The site on the EndoU nuclease of Pseudarcicella hirudinis posed a mixed chemical problem. Its strands and loops presented aromatic rings, which favor burial, alongside carboxylates and backbone groups, which are costly to take out of water without a polar partner. The binder, an antibody Fv, had to accommodate both.

Target sequence: MEHIVSGHMNGGSRVSSLKSLFPDYMSERQVNSAIRNAYKNVTEKLQTQGDRILLRGTTDSGLNIEMWLNTNTKTIETAYPIY

Starting Fv: VH: QVQLQESGPGLVAPSQSLSITCTVSGFSLTSGHVNWVRQPPGKGLEWLGMIIADGETDYNSALKSRLSISKDNSKSQVFLKMNSLHTDDTARYYCARLDRNIMDYWGQGTTVTVSS VL: DIVLTQSPASLSASVGETVTITCRASGNMFILLAWYQQKQGKSPQLLVYYADNLADGVPSRFSGSGSGTQYSLKINSLQPDDFGSYYCQHMVYPRTFGGGTKLEIK

The predicted pose of the binder on its target:
Amino acid sequence: MEHIVSGHMNGGSRVSSLKSLFPDYMSERQVNSAIRNAYKNVTEKLQTQGDRILLRGTTDSGLNIEMWLNTNTKTIETAYPIY
Amino acid sequence: QVQLQESGPGLVAPSQSLSITCTVSGFSLTSGHVNWVRQPPGKGLEWLGMIIADGETDYNSALKSRLSISKDNSKSQVFLKMNSLHTDDTARYYCARLDRNIMDYWGQGTTVTVSS
Amino acid sequence: DIVLTQSPASLSASVGETVTITCRASGNMFILLAWYQQKQGKSPQLLVYYADNLADGVPSRFSGSGSGTQYSLKINSLQPDDFGSYYCQHMVYPRTFGGGTKLEIK
């Protein structure tokens, strides 16, 4: 699980792509940190689609984040805040 | 019962600014979120932006330089301001509540015509 | 930014027919797609969210489907009250709408 968050979420182009789904004031580093924090605090498995699982977690600051985990590649393919 | 109602100027001249107010009831702006959407006559829906409970905003990237969204929690009002108007900004303007990333309640909209 | 292309732009159908409207995305939507109905002169109303979940009060003759870049809205046994415009929408930023599909009853 550690490599799922650190290895693939810290890729340059992937992190840049995910940043656009988050508020403009968050840096790429803050986005990565929020996703990692929410993943450690996952409270629900919402849906399954093939090898992908939709998860919801909440950061320590209270930001709700949904994440699509690919269980085959063991990577988070997308993540976004939920309001 | 959640309700939203838009109030705007009706007619505005080009190059001027547009201000529209969304008055909400049935939920609090301290915990709720609001989108702005417009629809030019005979055309489709265009998302303009939103303001979330903590006051942060996101905008349509094509319009971001001309848009400002703000609110007054105590008056239950959300404000849309658009600068440097052109006739293409003629549209019906809606506010809608965002809940779990869906727009579940919409106002009836207010028509703004940009014309000299 | 994700671009949503709806087809057809318009269609006519008779009461009792089944129709399907499609929404194609320029990138993977991860089922983050909603469908809205707009009856003439009215505000839009949510029909479907997360691609296939019906909103409360929506008749079961409506159904959504799809994944990846391809999504559909199906209306079984078309009723007179179903005419109007239908829009798909990306549920997260940039929250874009498709161009719309106008459904006319013959």

All structures and binding changes were computed from modelled interfaces, and none was measured. Binder residues carry the prefix H: (heavy) or L: (light) and are numbered sequentially along each chain; target residues have no prefix. Each mutant was compared with the template, the best design at that point.

In the starting model, the heavy chain surrounded Tyr83 and reached Asp24 and Tyr25, while the light chain lay across Trp68, Thr78 and Tyr80.

## Mutant 1: L:I31L

The prediction for L:I31L was essentially no change in binding. In CDR-L1, L:Ile31 had rested against Trp68, whereas leucine found no lasting contact. Elsewhere, L:Tyr50 lost its hydrogen bond to Glu66 and H:Asp58 gained one to the Asp24 backbone. These changes may have offset one another, and isoleucine was retained.

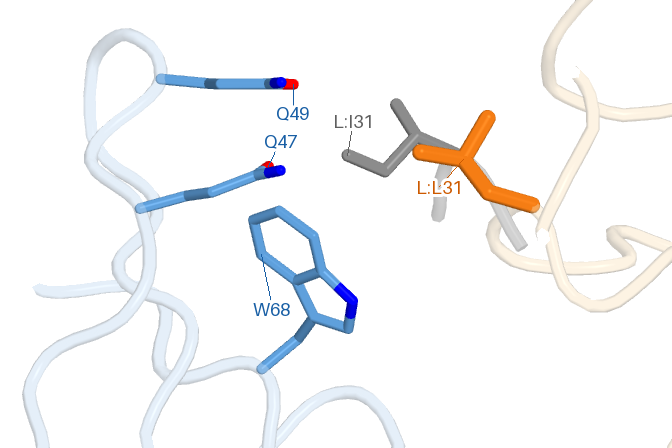
L:I31L beside Gln47, Gln49 and Trp68, with the old side chain in gray, the new one in orange and target residues in blue. The close-ups each come from a single predicted structure, whose polar contacts are dashed; the discussion ignores those that don't recur across predictions.

## Mutant 2: H:N101E

The CDR-H3 replacement H:N101E hurt predicted binding. H:Asn101 had touched Ile82 and hydrogen-bonded to the backbone of Pro81 and Tyr83. Glutamate could not be placed reliably, so any explanation is tentative, but its carboxylate cannot donate hydrogen bonds as an amide does. The template stood.

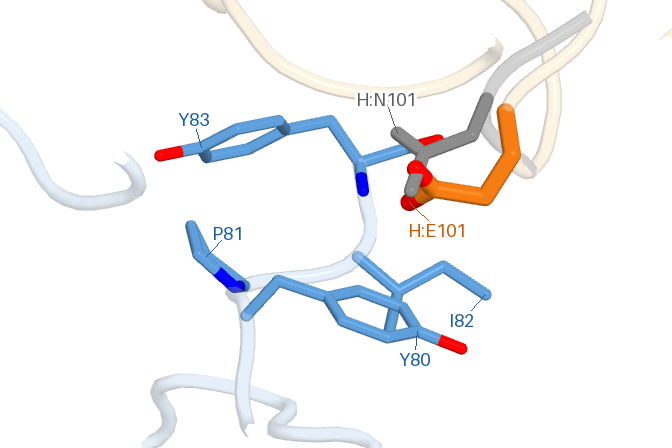
H:N101E laid onto the template's pose, with Tyr80, Pro81, Ile82 and Tyr83.

## Mutant 3: L:L32F

Modelled binding after L:L32F was far worse than that of the template. L:Leu32, in CDR-L1, had lain against Tyr80. The larger, rigid ring may not have fitted there, although the model gave no trustworthy geometry to confirm this. The replacement was discarded.

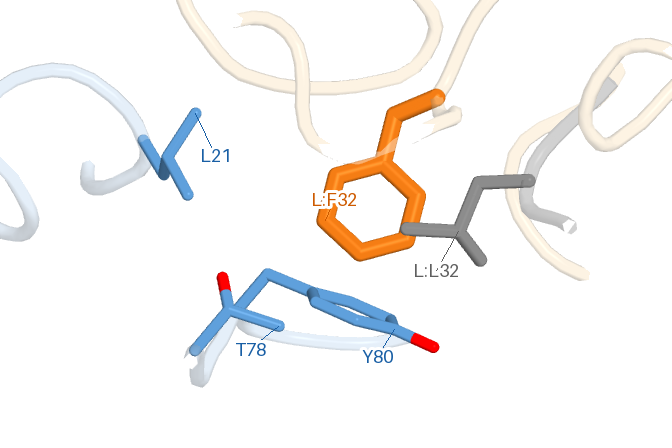
L:L32F with Leu21, Thr78 and Tyr80.

## Mutant 4: H:D99Q

For H:D99Q, the computed result was no appreciable change. This CDR-H3 residue only grazed Tyr83 as either aspartate or glutamine, suggesting that its charge mattered little to the interface. Aspartate was kept.

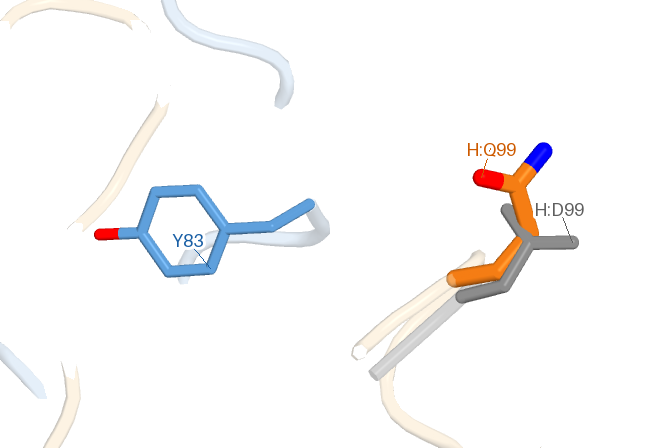
H:D99Q near Tyr83.

## Mutant 5: L:F30P

L:F30P was predicted to weaken binding. L:Phe30 of CDR-L1 had spanned Arg52, Trp68, Glu77 and Thr78, with a hydrogen bond from its backbone to Trp68. Proline, smaller and without a backbone NH, touched only Thr78. New hydrogen bonds to Asp24 from H:Asp58 and L:Tyr93 apparently could not compensate, and phenylalanine stayed.

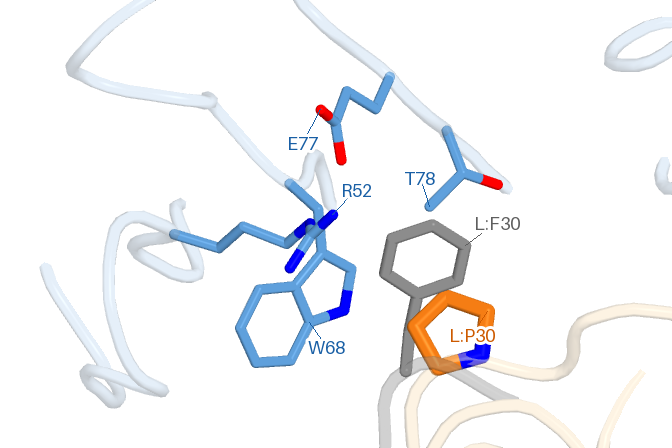
L:F30P with Arg52, Trp68, Glu77 and Thr78.

## Mutant 6: L:L32Q

With L:L32Q, expected binding was better than the template's. Glutamine preserved leucine's packing against Tyr80 and added a hydrogen bond to it, although the bond between L:Tyr50 and Glu66 disappeared. A flexible, neutral amide plausibly suited a tyrosine, which offers both a ring and a polar group. This mutant became the template.

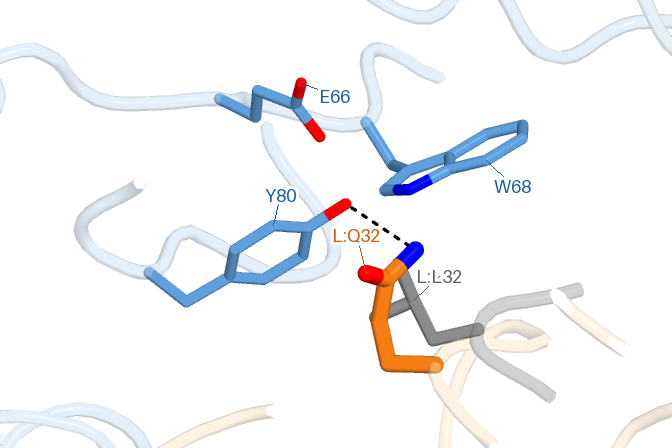
L:L32Q with Glu66, Trp68 and Tyr80.

## Mutant 7: L:I31F

The calculation for L:I31F returned a loss of binding. Phenylalanine maintained isoleucine's contact with Trp68 and also reached Gln49, so the contacts did not explain the decline. Touching more of the target was no guarantee of improvement, and the mutant was set aside.

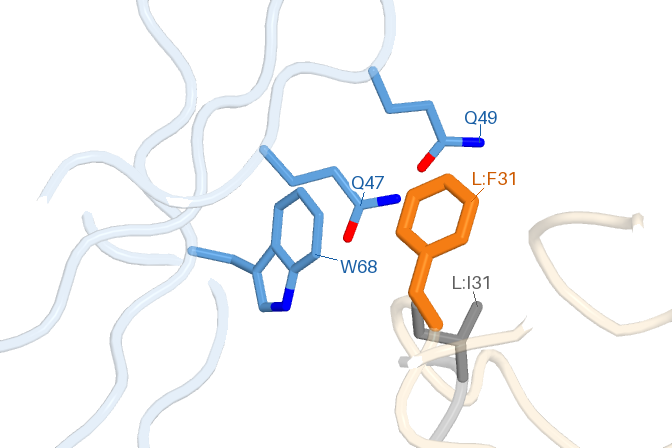
L:I31F with Gln47, Gln49 and Trp68.

## Mutant 8: L:Y93K

In CDR-L3, L:Y93K helped predicted binding. Tyrosine had simply leaned on Leu21. Lysine kept that contact while forming a hydrogen bond to the Phe22 backbone and a salt bridge with Asp24; H:Asp58 also gained a bond to the Asp24 backbone. Lysine's methylenes probably stood in for the ring while its ammonium group complemented the acidic loop. The replacement joined L:L32Q in the template.

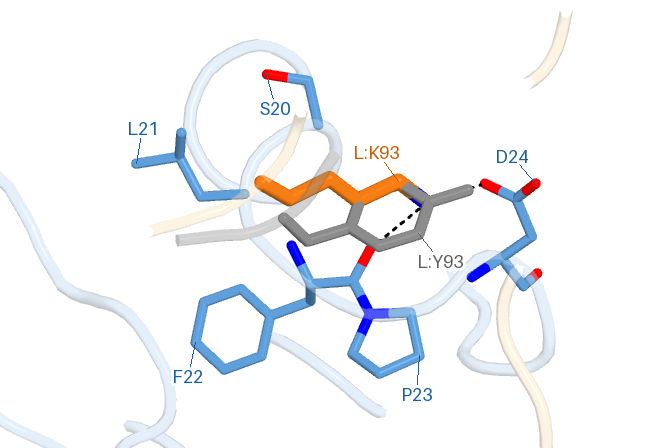
L:Y93K beside the target segment from Ser20 to Asp24.

## Mutant 9: H:Y59H

Computed binding after H:Y59H was on par with that of the template. Both rings at this CDR-H2 position made only marginal contact with Asp24, consistent with a peripheral role. Histidine was not carried forward.

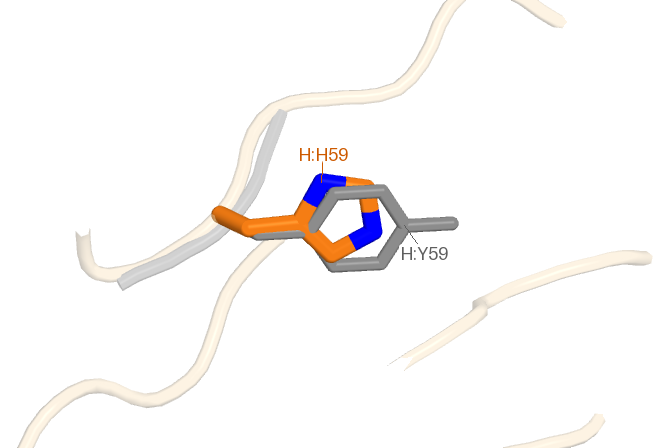
H:Y59H, with no target residue close enough to be drawn.

## Mutant 10: L:K93F

The prediction for L:K93F was a loss. Phenylalanine lay against Leu21 and Phe22 but gave up lysine's hydrogen bond and salt bridge. Since both aromatic residues fared worse than lysine, these polar interactions seemed more valuable than ring packing. Lysine remained.

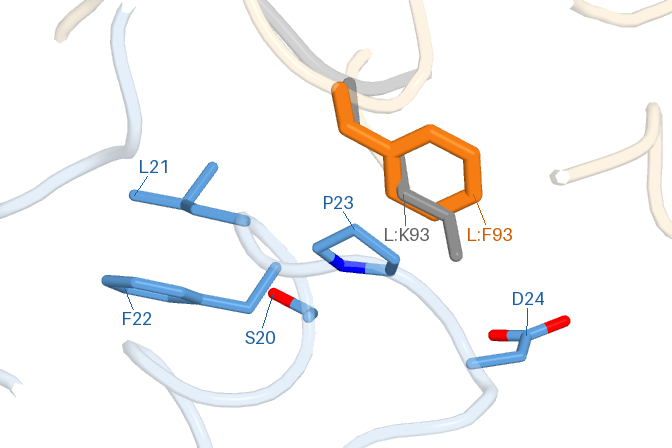
L:K93F beside the target segment from Ser20 to Asp24.

## Mutant 11: H:D58L

H:D58L severely hurt modelled binding. In CDR-H2, H:Asp58 had touched Pro23 and hydrogen-bonded to the Asp24 backbone, despite lying near that residue's negative charge. Leucine removed the like-charge pairing but held no stable contact.

The light chain was affected too: L:Phe30 left Trp68 and L:Gln32 lost its bond to Tyr80, while L:Tyr50 regained Glu66 and L:Val92 met Leu21. The local and distant losses together probably outweighed any relief of repulsion, and the mutant was dropped.

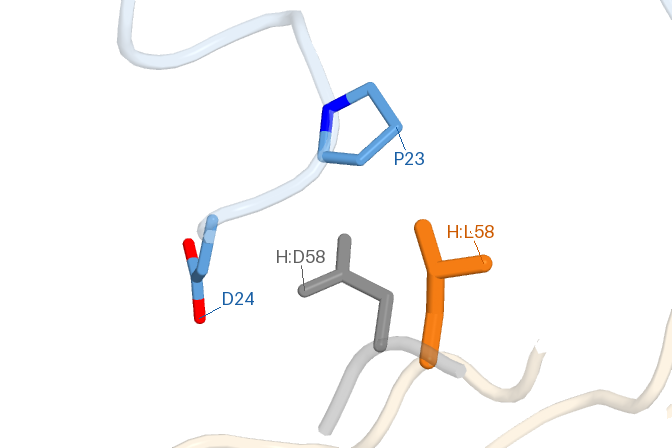
H:D58L with Pro23 and Asp24.

## Mutant 12: H:D58G

After H:D58G, predicted binding was worse than the template's. Glycine likewise forfeited the contacts with Pro23 and Asp24, and L:Tyr50 again bonded to Glu66. The light-chain losses seen with leucine did not recur, which may explain the smaller penalty. Aspartate was retained, its contacts apparently worth their electrostatic cost.

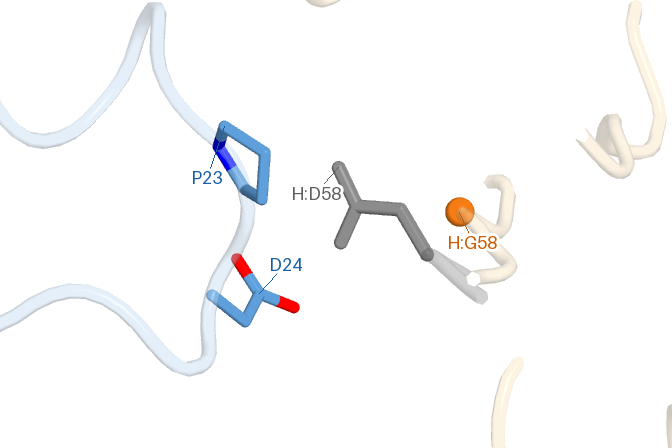
H:D58G with Pro23 and Asp24.

## Mutant 13: H:N101D

The computed outcome of H:N101D was a large loss. Aspartate kept the contact with Ile82 and the bonds to Tyr83, but lost asparagine's bond to the Pro81 backbone. A proline backbone can only accept hydrogen bonds, so exchanging the amide for a carboxylate likely left its carbonyl without a donor and near a negative charge. Glutamate had shared this deficiency, and asparagine stayed.

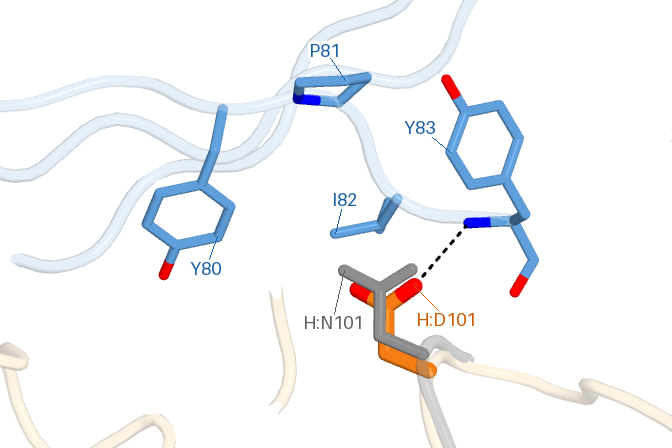
H:N101D with Tyr80, Pro81, Ile82 and Tyr83.

## Mutant 14: H:E56A

H:E56A left expected binding about the same. Alanine touched Tyr25 as glutamate had, implying that this CDR-H2 contact did not need the carboxylate. The template was unchanged.

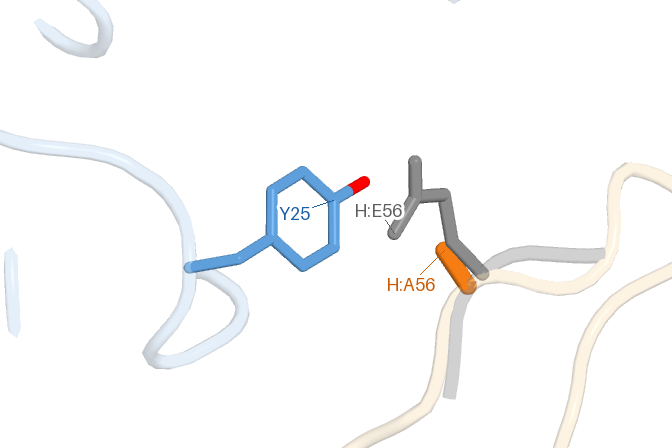
H:E56A beside Tyr25.

## Mutant 15: L:F30Y

Modelled binding with L:F30Y roughly matched that of the template. Tyrosine still covered Trp68 and Thr78, and exchanged packing against Glu77 for a hydrogen bond to it. That bond may only have repaid the cost of desolvating the hydroxyl. Phenylalanine was kept.

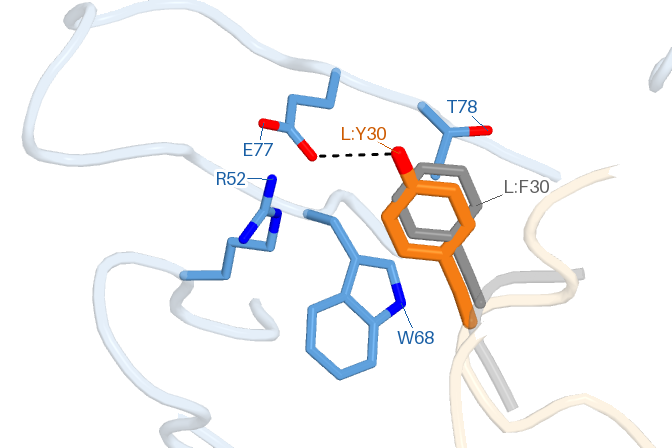
L:F30Y with Arg52, Trp68, Glu77 and Thr78.

## Mutant 16: L:Q32E

For L:Q32E, the prediction was a steep loss of binding. Glutamate retained both the packing and the hydrogen bond with Tyr80, and L:Tyr50 recovered its bond to Glu66. However, the new carboxylate sat close to Glu66. Because glutamine and glutamate are nearly identical in shape, charge repulsion was the likeliest cause, and glutamine remained.

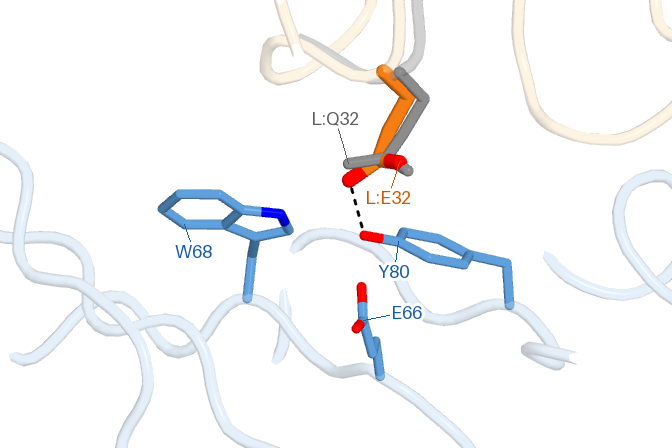
L:Q32E with Glu66, Trp68 and Tyr80.

## The resulting design and the preferences of the site

The best design was L:L32Q + L:Y93K. It was predicted to bind far better than the starting Fv, with moderate confidence in the modelled interface.

Final Fv: VH: QVQLQESGPGLVAPSQSLSITCTVSGFSLTSGHVNWVRQPPGKGLEWLGMIIADGETDYNSALKSRLSISKDNSKSQVFLKMNSLHTDDTARYYCARLDRNIMDYWGQGTTVTVSS VL: DIVLTQSPASLSASVGETVTITCRASGNMFIQLAWYQQKQGKSPQLLVYYADNLADGVPSRFSGSGSGTQYSLKINSLQPDDFGSYYCQHMVKPRTFGGGTKLEIK

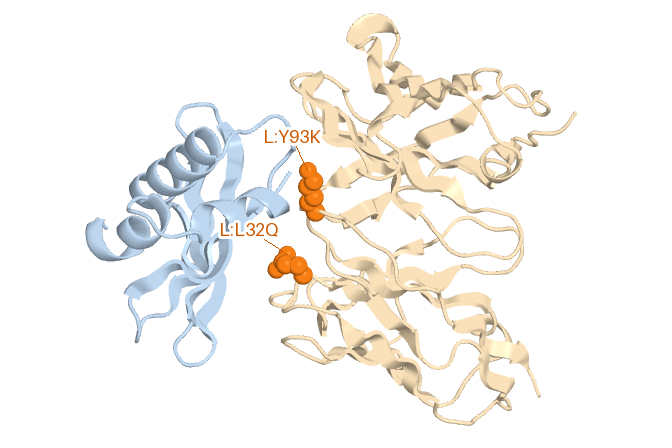
The final complex, with the target in pale blue, the binder in pale orange and the side chains changed by L:L32Q + L:Y93K as orange spheres.

Along the target's strands, the predictions favored an aromatic ring at L:30 against Trp68 and Thr78, an aliphatic residue at L:31, and a neutral amide at L:32 to partner Tyr80. Around Asp24, they favored lysine at L:93 and a backbone-bonding aspartate at H:58. The backbone from Pro81 to Tyr83 was best served by asparagine at H:101. H:His33, H:Met50, H:Ile52 and H:Leu98 enclosed Tyr83, and H:Lys64 formed a salt bridge with Asp24, but these positions were never varied. H:56, H:59 and H:99 each tolerated the one replacement tried.

The choices to avoid, on these predictions, were carboxylates at L:32 or H:101, phenylalanine at L:31, L:32 or L:93, proline at L:30, and leucine or glycine at H:58. The modelled site rewarded side chains that preserved existing packing while adding a well-matched polar interaction with Tyr80 or the Asp24 loop.